A helical minibinder against a gp53-like domain

The target was a gp53-like domain-containing protein from Enterobacteriaceae. Its binding site was a largely hydrophobic surface of β-strands bordered by loops.

Target sequence: MSSFQSSASTSGYACLPSGIIFQWGLLTSSSKYNFNFPVVFPNKVFILIGMAHTTDTADVSFFSMVNGYAKNNSSAYLASVKVVQGDSQYHDRSIMWLAIGC

Starting binder, 92 residues: MSEFEELREELRELFRRVMRREGQPEREGDEFARVLASILEEAAKPNPNADKLREKAGELVEIAARMNGRALIEMMRELVEYVRRKEREANQ

Folding the sequences together gives this model.
Amino acid sequence: MSSFQSSASTSGYACLPSGIIFQWGLLTSSSKYNFNFPVVFPNKVFILIGMAHTTDTADVSFFSMVNGYAKNNSSAYLASVKVVQGDSQYHDRSIMWLAIGC
Amino acid sequence: MSEFEELREELRELFRRVMRREGQPEREGDEFARVLASILEEAAKPNPNADKLREKAGELVEIAARMNGRALIEMMRELVEYVRRKEREANQ
């Protein structure tokens, strides 16, 4: 964990004067993640983006996709899925995520 | 210029620098900045339109899905740093 980031490695949030909240983080060591946002969005989540985050590139015969959704204003589900020739299966991969709401 | 026009321009330049660094066309970064700024503008209104936000969020996801994965990750890292700076400025 401590060796992965030079710019934005830890989970966190920022509140803009407009009332908009950005939240972010890195999920590691699984293929499926149920997690809480650092803070509860008071009103709603507009966007949740999950990105497969790799520090190792051992196999280039497939690519990773991220599926998921915000379950409510405080929590979300994200999962990494390996896709090979149209078939998909869960695949252990770190996920960098960004959520925006108010 | 308006606060949101300034925000849009700042995001566009930020994302263009990332896309150039990653060897990618600037178009997807420009479009991401445009749609994101539009979302932030609508969300900041006293009575945001939920249907517009949903439509724009879908558009943003589609843009991200077309982007090179590494470039998208680097763009998001820079966005997080940008937002942290804006929060610090607002708290000073």

The binder laid helices 2, 3 and 4 against this surface. Each step applied a pair of swaps to the current lead, the best design up to that point. All structures and binding outcomes here were in silico predictions, not measurements.

The first step, V18→I + M76→L, left predicted binding essentially unchanged. Binder position 18, in helix 1, made no lasting contact with either side chain. In helix 4, leucine kept methionine's contact with target M51 and also reached M96, a like-for-like hydrophobic exchange. The starting design remained the current lead.

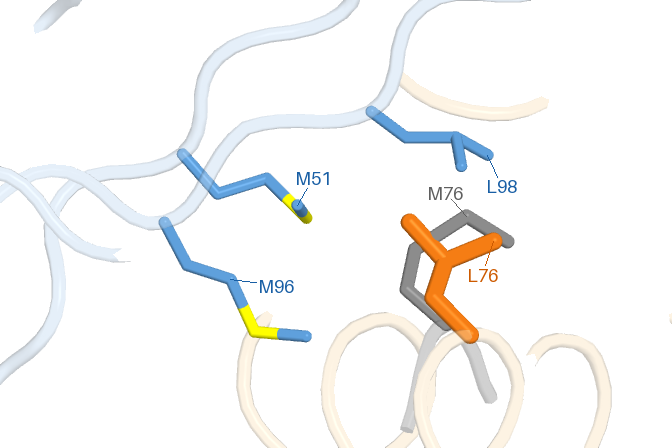
M76→L beside target M51, M96 and L98, with the old side chain gray, the new one orange and target residues blue. Here and below, any dashes link polar atoms that lie close in one sampled model; the text follows the consensus of the predictions, so the two can differ.

I73→W + E87→I came out far behind in the prediction and was dropped. I73 had rested on target M51 and H53, whereas the bulkier tryptophan met L26 and M96 in a shifted pose. Isoleucine at 87 still touched target A14 but could not replace glutamate's hydrogen bond to the C15 backbone. The bond from binder R77 to target H53 also disappeared.

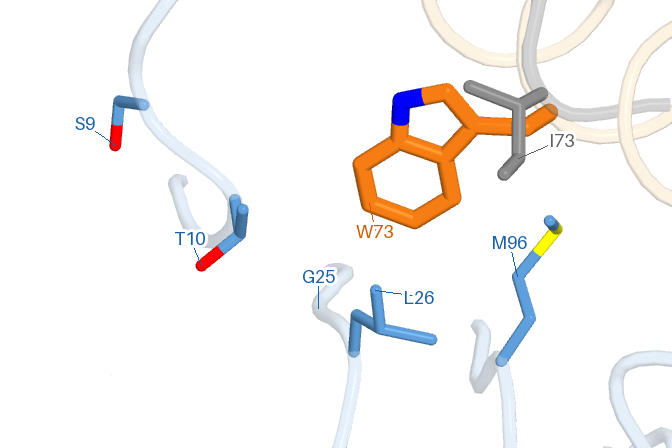
I73→W near target L26 and M96, with the old binder overlaid on the new pose.

A43→G + K86→R was computed to be strongly unfavorable, and no reliable complex emerged. A43, in helix 2, had set its methyl group against target I20 and F46, while K86 had only grazed target L16. Glycine removes that methyl and tends to loosen helices, making it the likelier, though unproven, cause.

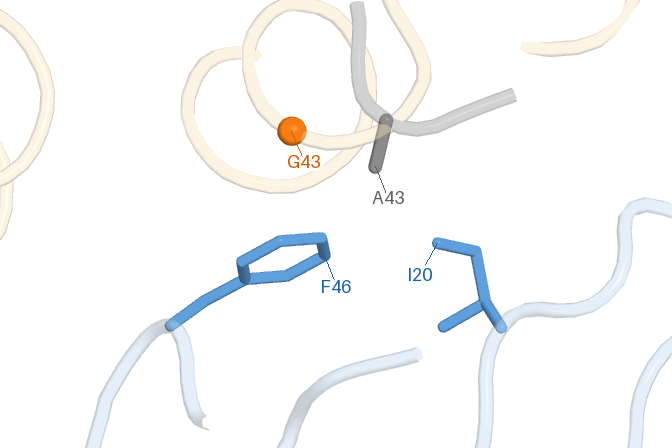
A43→G beside target I20 and F46.

With A57→T + V83→M, predicted binding was greatly reduced and the binder's placement became uncertain. A57, in helix 3, had lain against target I47, and V83, in helix 4, against F22. Both replacements were larger, so either may have crowded a close fit.

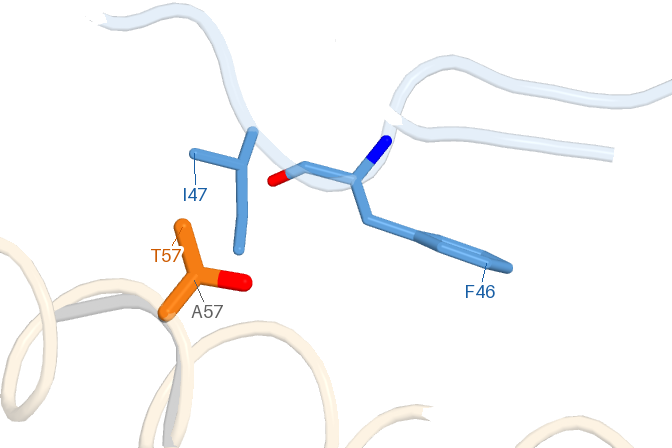
A57→T near target F46 and I47, with the variant overlaid on the earlier pose.

R77→I + L79→F was predicted to destabilize the complex severely, leaving no trustworthy pose. R77 had both leaned on target M96 and hydrogen-bonded to H53, and isoleucine lacks its reach and polar tip. L79 had touched target F22, where a rigid ring may have been harder to accommodate.

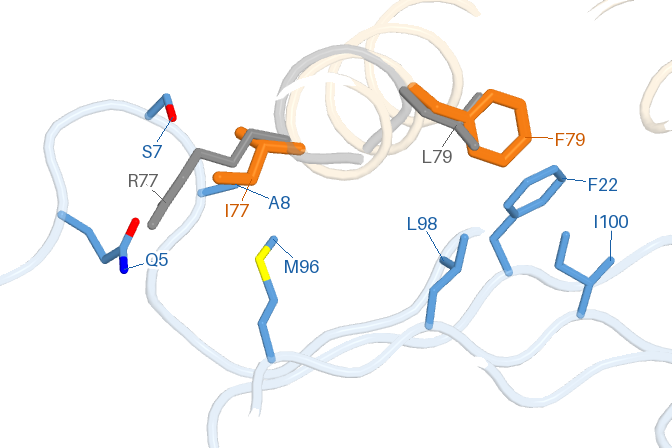
R77→I + L79→F near target F22, M96 and L98, with the variant overlaid on the earlier pose.

A57→L + M76→A also fell far behind in the prediction, without a dependable binding mode. It put a larger side chain against target I47 and cut back the one that had covered M51. Crowding at the first spot or a cavity at the second could have been responsible.

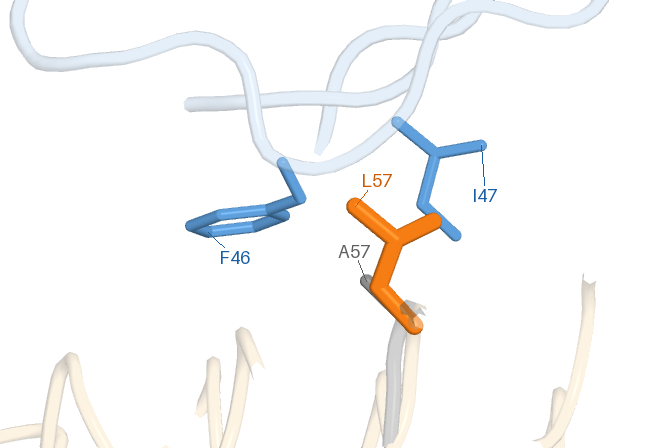
A57→L near target F46 and I47, with the variant overlaid on the earlier pose.

A57→L + M76→N was expected to reduce affinity sharply, and the pose was again unresolved. Asparagine offered a short polar group to the hydrophobic target M51. Every pair enlarging binder A57 had now fared badly, which suggested little room beside target I47, although the partner swaps could also have contributed.

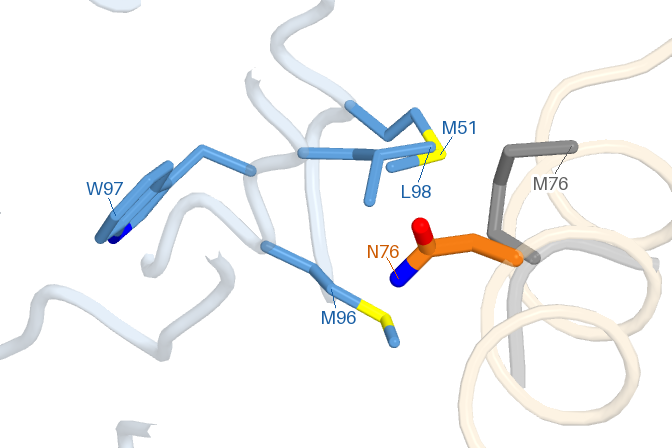
M76→N near target M51, M96, W97 and L98, with the variant overlaid on the earlier pose.

A50→E + L60→I improved predicted binding and became the current lead. Both positions lay in helix 3 and had only brushed the target. Glutamate now rested against target K44, where its negative charge plausibly suited the lysine, and isoleucine, branched nearer the backbone than leucine, settled onto target I47. The credit belonged to the pair.

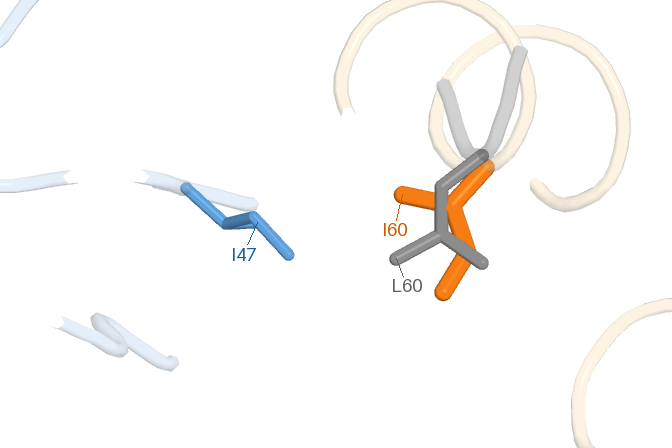
L60→I beside target I47.

After L72→Y + L79→I, predicted binding was about the same, so the current lead stayed. Tyrosine extended position 72 from target M51 to I49 as well, and isoleucine preserved the contact with F22. However, binder I73 and M76 left target M51, M76 found L98, and binder R77 left target M96. Packing seemed to have been redistributed with no net benefit.

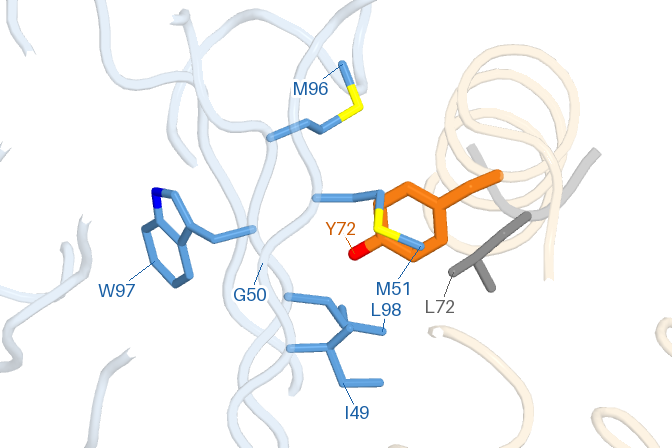
L72→Y among target I49, M51, M96 and L98.

I73→F + V83→T was computed to be highly unfavorable and gave no credible docking. An aromatic ring replaced the isoleucine beside target M51 and H53, while threonine kept valine's shape but brought a hydroxyl toward target F22. Either excess bulk or misplaced polarity could have explained the result.

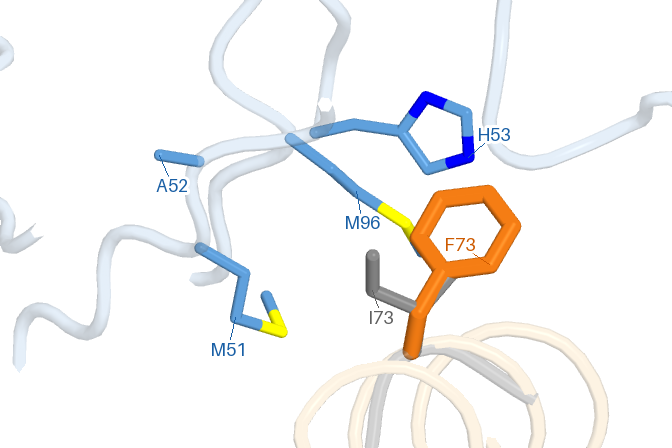
I73→F near target M51, H53 and M96, with the variant overlaid on the earlier pose.

A43→Q + E87→L greatly reduced predicted binding, and the arrangement of the chains was left in doubt. Glutamine put a long polar side chain where a methyl had met target I20 and F46. Leucine, like isoleucine earlier, had no side-chain group able to bond to the target's C15 backbone.

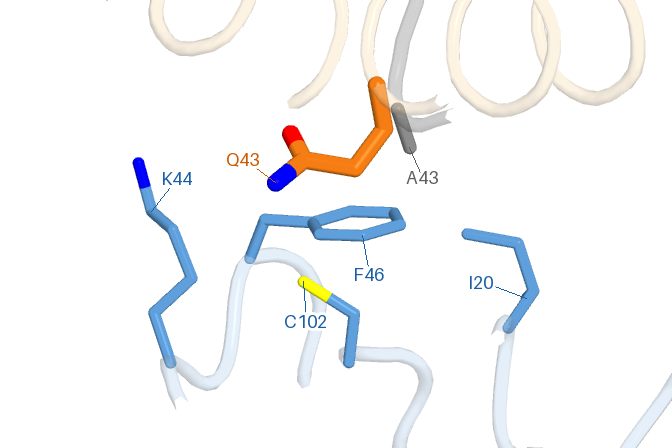
A43→Q beside target I20, K44 and F46.

R84→E + E87→Y was predicted to be strongly destabilizing. The pose moved, and position 84, whose long arginine had lain on target W24, met F4 instead. Tyrosine touched target C15 but lost the backbone hydrogen bond and the contact with A14. No replacement tried at 87 could supply a carboxylate, a possible common cause of these losses.

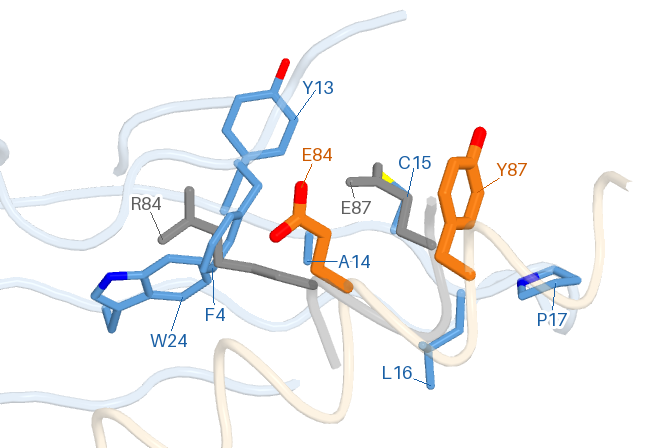
R84→E + E87→Y near target F4, A14, C15 and W24.

L53→K + R77→Q came out far behind in the prediction, with no well-defined complex. Binder L53, in helix 3, had packed against target F46, a poor neighbor for a charged amine. Glutamine shortened a side chain that in the current lead reached target A8 and M96. Neither effect could be separated from the other.

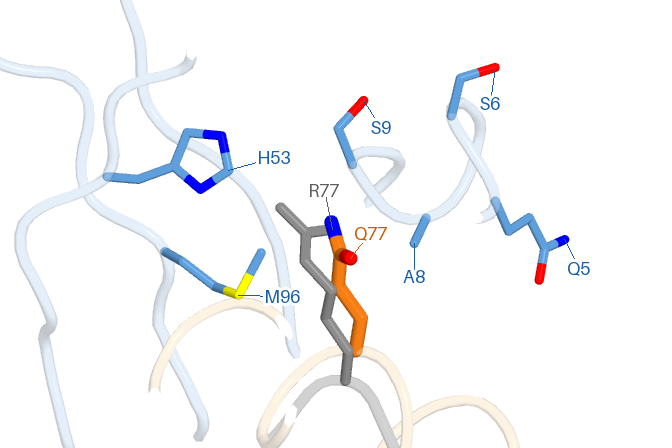
R77→Q near target A8, H53 and M96.

L72→V + V80→I was expected to enhance affinity and was carried forward as the current lead. The smaller valine still touched target M51, and the larger isoleucine still met W24. Between them on helix 4, M76 moved off target M51 and gained W97 and L98. Trimming one side chain while extending another may have seated the helix better on the strands.

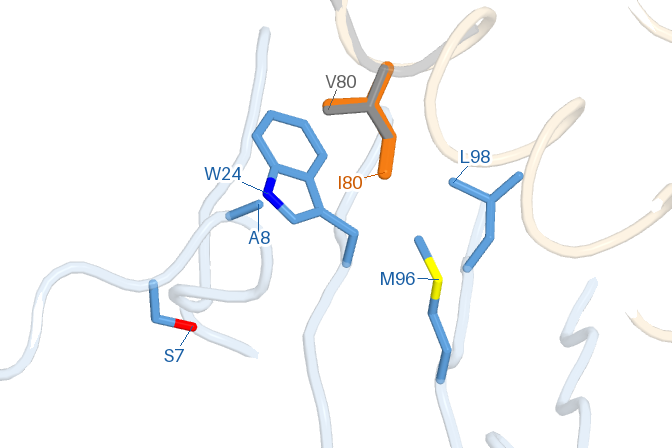
V80→I beside target W24, M96 and L98.

L40→I + V83→L reduced predicted binding and was set aside. In helix 2, position 40 kept target F22 but lost I20, while leucine at 83 stayed on F22. The pose shifted, bringing binder L53 and A57 onto target I47 but parting binder I60 from it and I73 from target M51. The extra bulk at 83 may have been awkward.

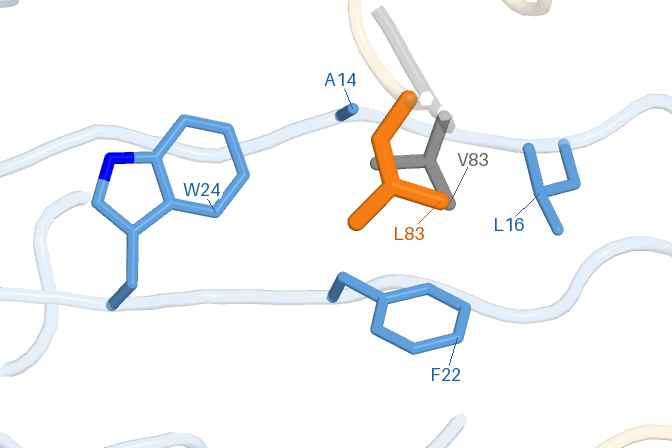
V83→L beside target L16, F22 and W24.

I73→H + V83→M was computed to be very unfavorable. Histidine hydrogen-bonded to target H53 and kept M96 but gave up M51, and methionine reached target L16 as well as F22. In the displaced pose, binder F32, L40 and I60 lost their respective partners, target I49, F22 and I47. The new contacts apparently did not make up for the disturbed packing.

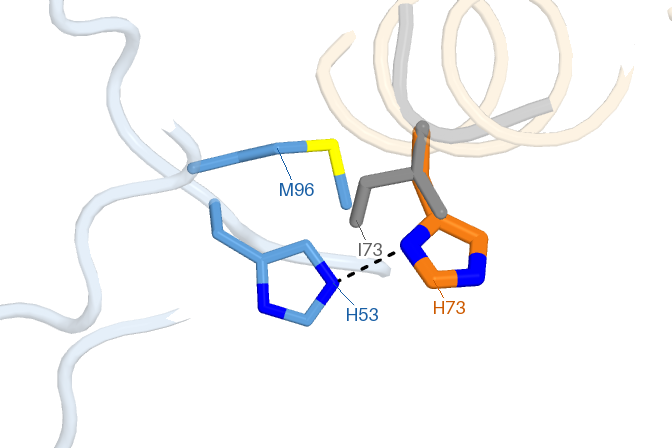
I73→H near target H53 and M96, with the old binder overlaid on the new pose.

L40→I + G69→N made no appreciable difference to predicted binding and was not kept. Isoleucine retained both target I20 and F22. Where glycine in helix 4 had scarcely reached target M51, asparagine lay against it and bonded to the A52 backbone, although binder F32 lost target I49. The tolerance of I40 here pointed toward V83→L as the likelier liability in its earlier pairing.

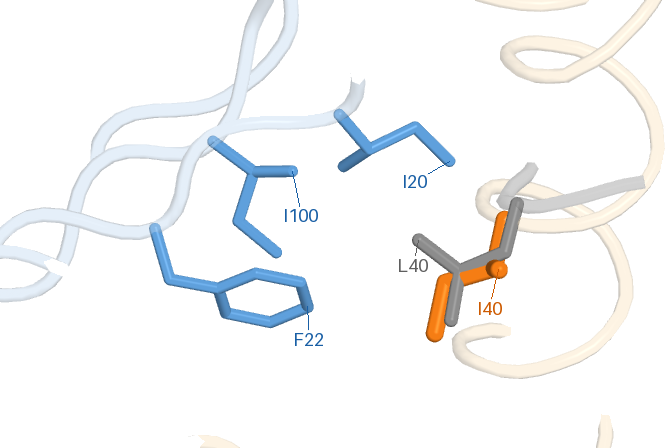
L40→I beside target I20, F22 and I100.

R70→W + V72→Y came out behind in the prediction, leaving the current lead in place. R70, in helix 4, had skimmed target T57, and tryptophan found no stable partner. Tyrosine again spanned target I49 and M51, while binder I73 lost M51 and M76 lost target W97. As before, the ring seemed to gain contact at its neighbors' expense.

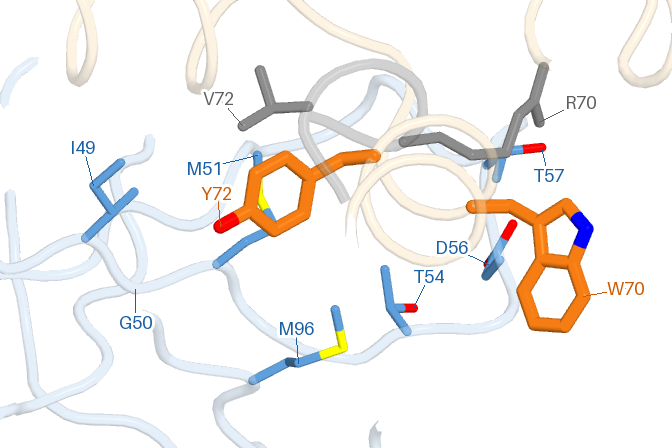
R70→W + V72→Y near target I49, M51 and T57.

With L40→I + M76→Y, predicted binding was effectively unchanged, and the pair was not adopted. Tyrosine kept target M96 and W97, lost L98 and hydrogen-bonded to the backbones of G25 and W97, while I40 held only target F22. The pose shifted much as it had with L40→I + V83→L, so that movement alone did not explain the earlier loss. The new bonds may have offset the lost packing.

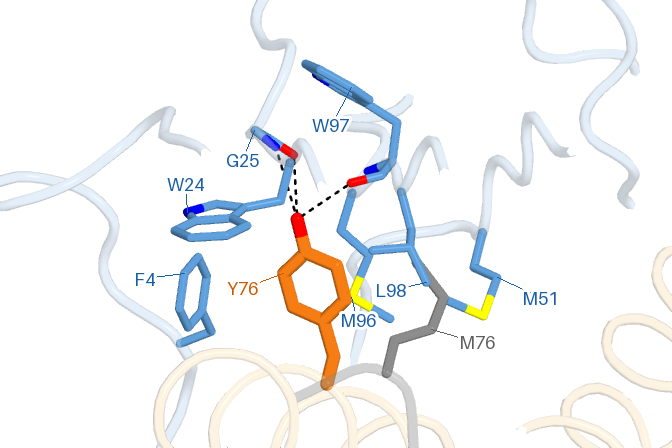
M76→Y among target G25, M96, W97 and L98.

The best design overall carried A50→E + L60→I + L72→V + V80→I. It came out far ahead of the start in the prediction, with a confidently modelled interface.

Final binder: MSEFEELREELRELFRRVMRREGQPEREGDEFARVLASILEEAAKPNPNEDKLREKAGEIVEIAARMNGRAVIEMMRELIEYVRRKEREANQ

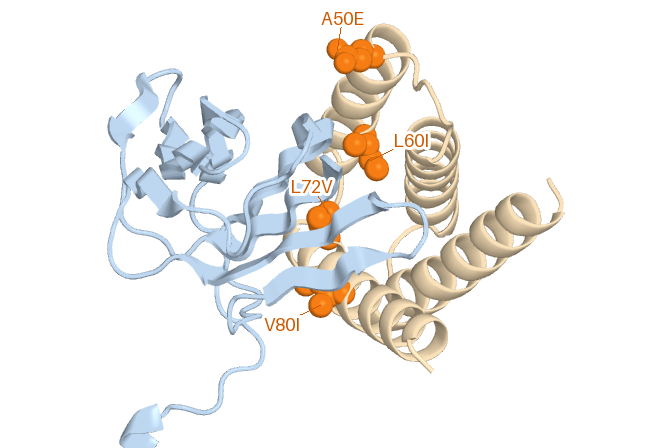
The final complex, with the target pale blue, the binder pale orange and side chains that differ from the start shown as orange spheres.

For this target, the predictions favored closely fitted hydrophobic side chains across the strands, with polar groups at the margins. Binder helix 4 carried much of the interface, placing V72 and I73 on target M51, M76 on M96, W97 and L98, L79 and V83 on F22, and I80 on W24. Helices 2 and 3 added L40 and A43 at target I20, L53 at F46, I39 and I60 at I47, and F32 at I49. At the edges, the favored choices were binder R77 bonding to target H53, R84 lying on W24, E87 bonding to the C15 backbone, and E50 beside K44, a lysine that also lay near the like charge of binder R54.

Binder position 76 tolerated leucine or tyrosine, and 40 could take isoleucine, without predicted gain. The predictions argued against rings at 73, larger side chains at 57, a charge at 53, and replacing A43, R77, V83 or E87, though each caution rested on paired swaps. They favored modest changes of shape that preserved neighboring contacts over bulk or hydrogen bonds added at those contacts' expense.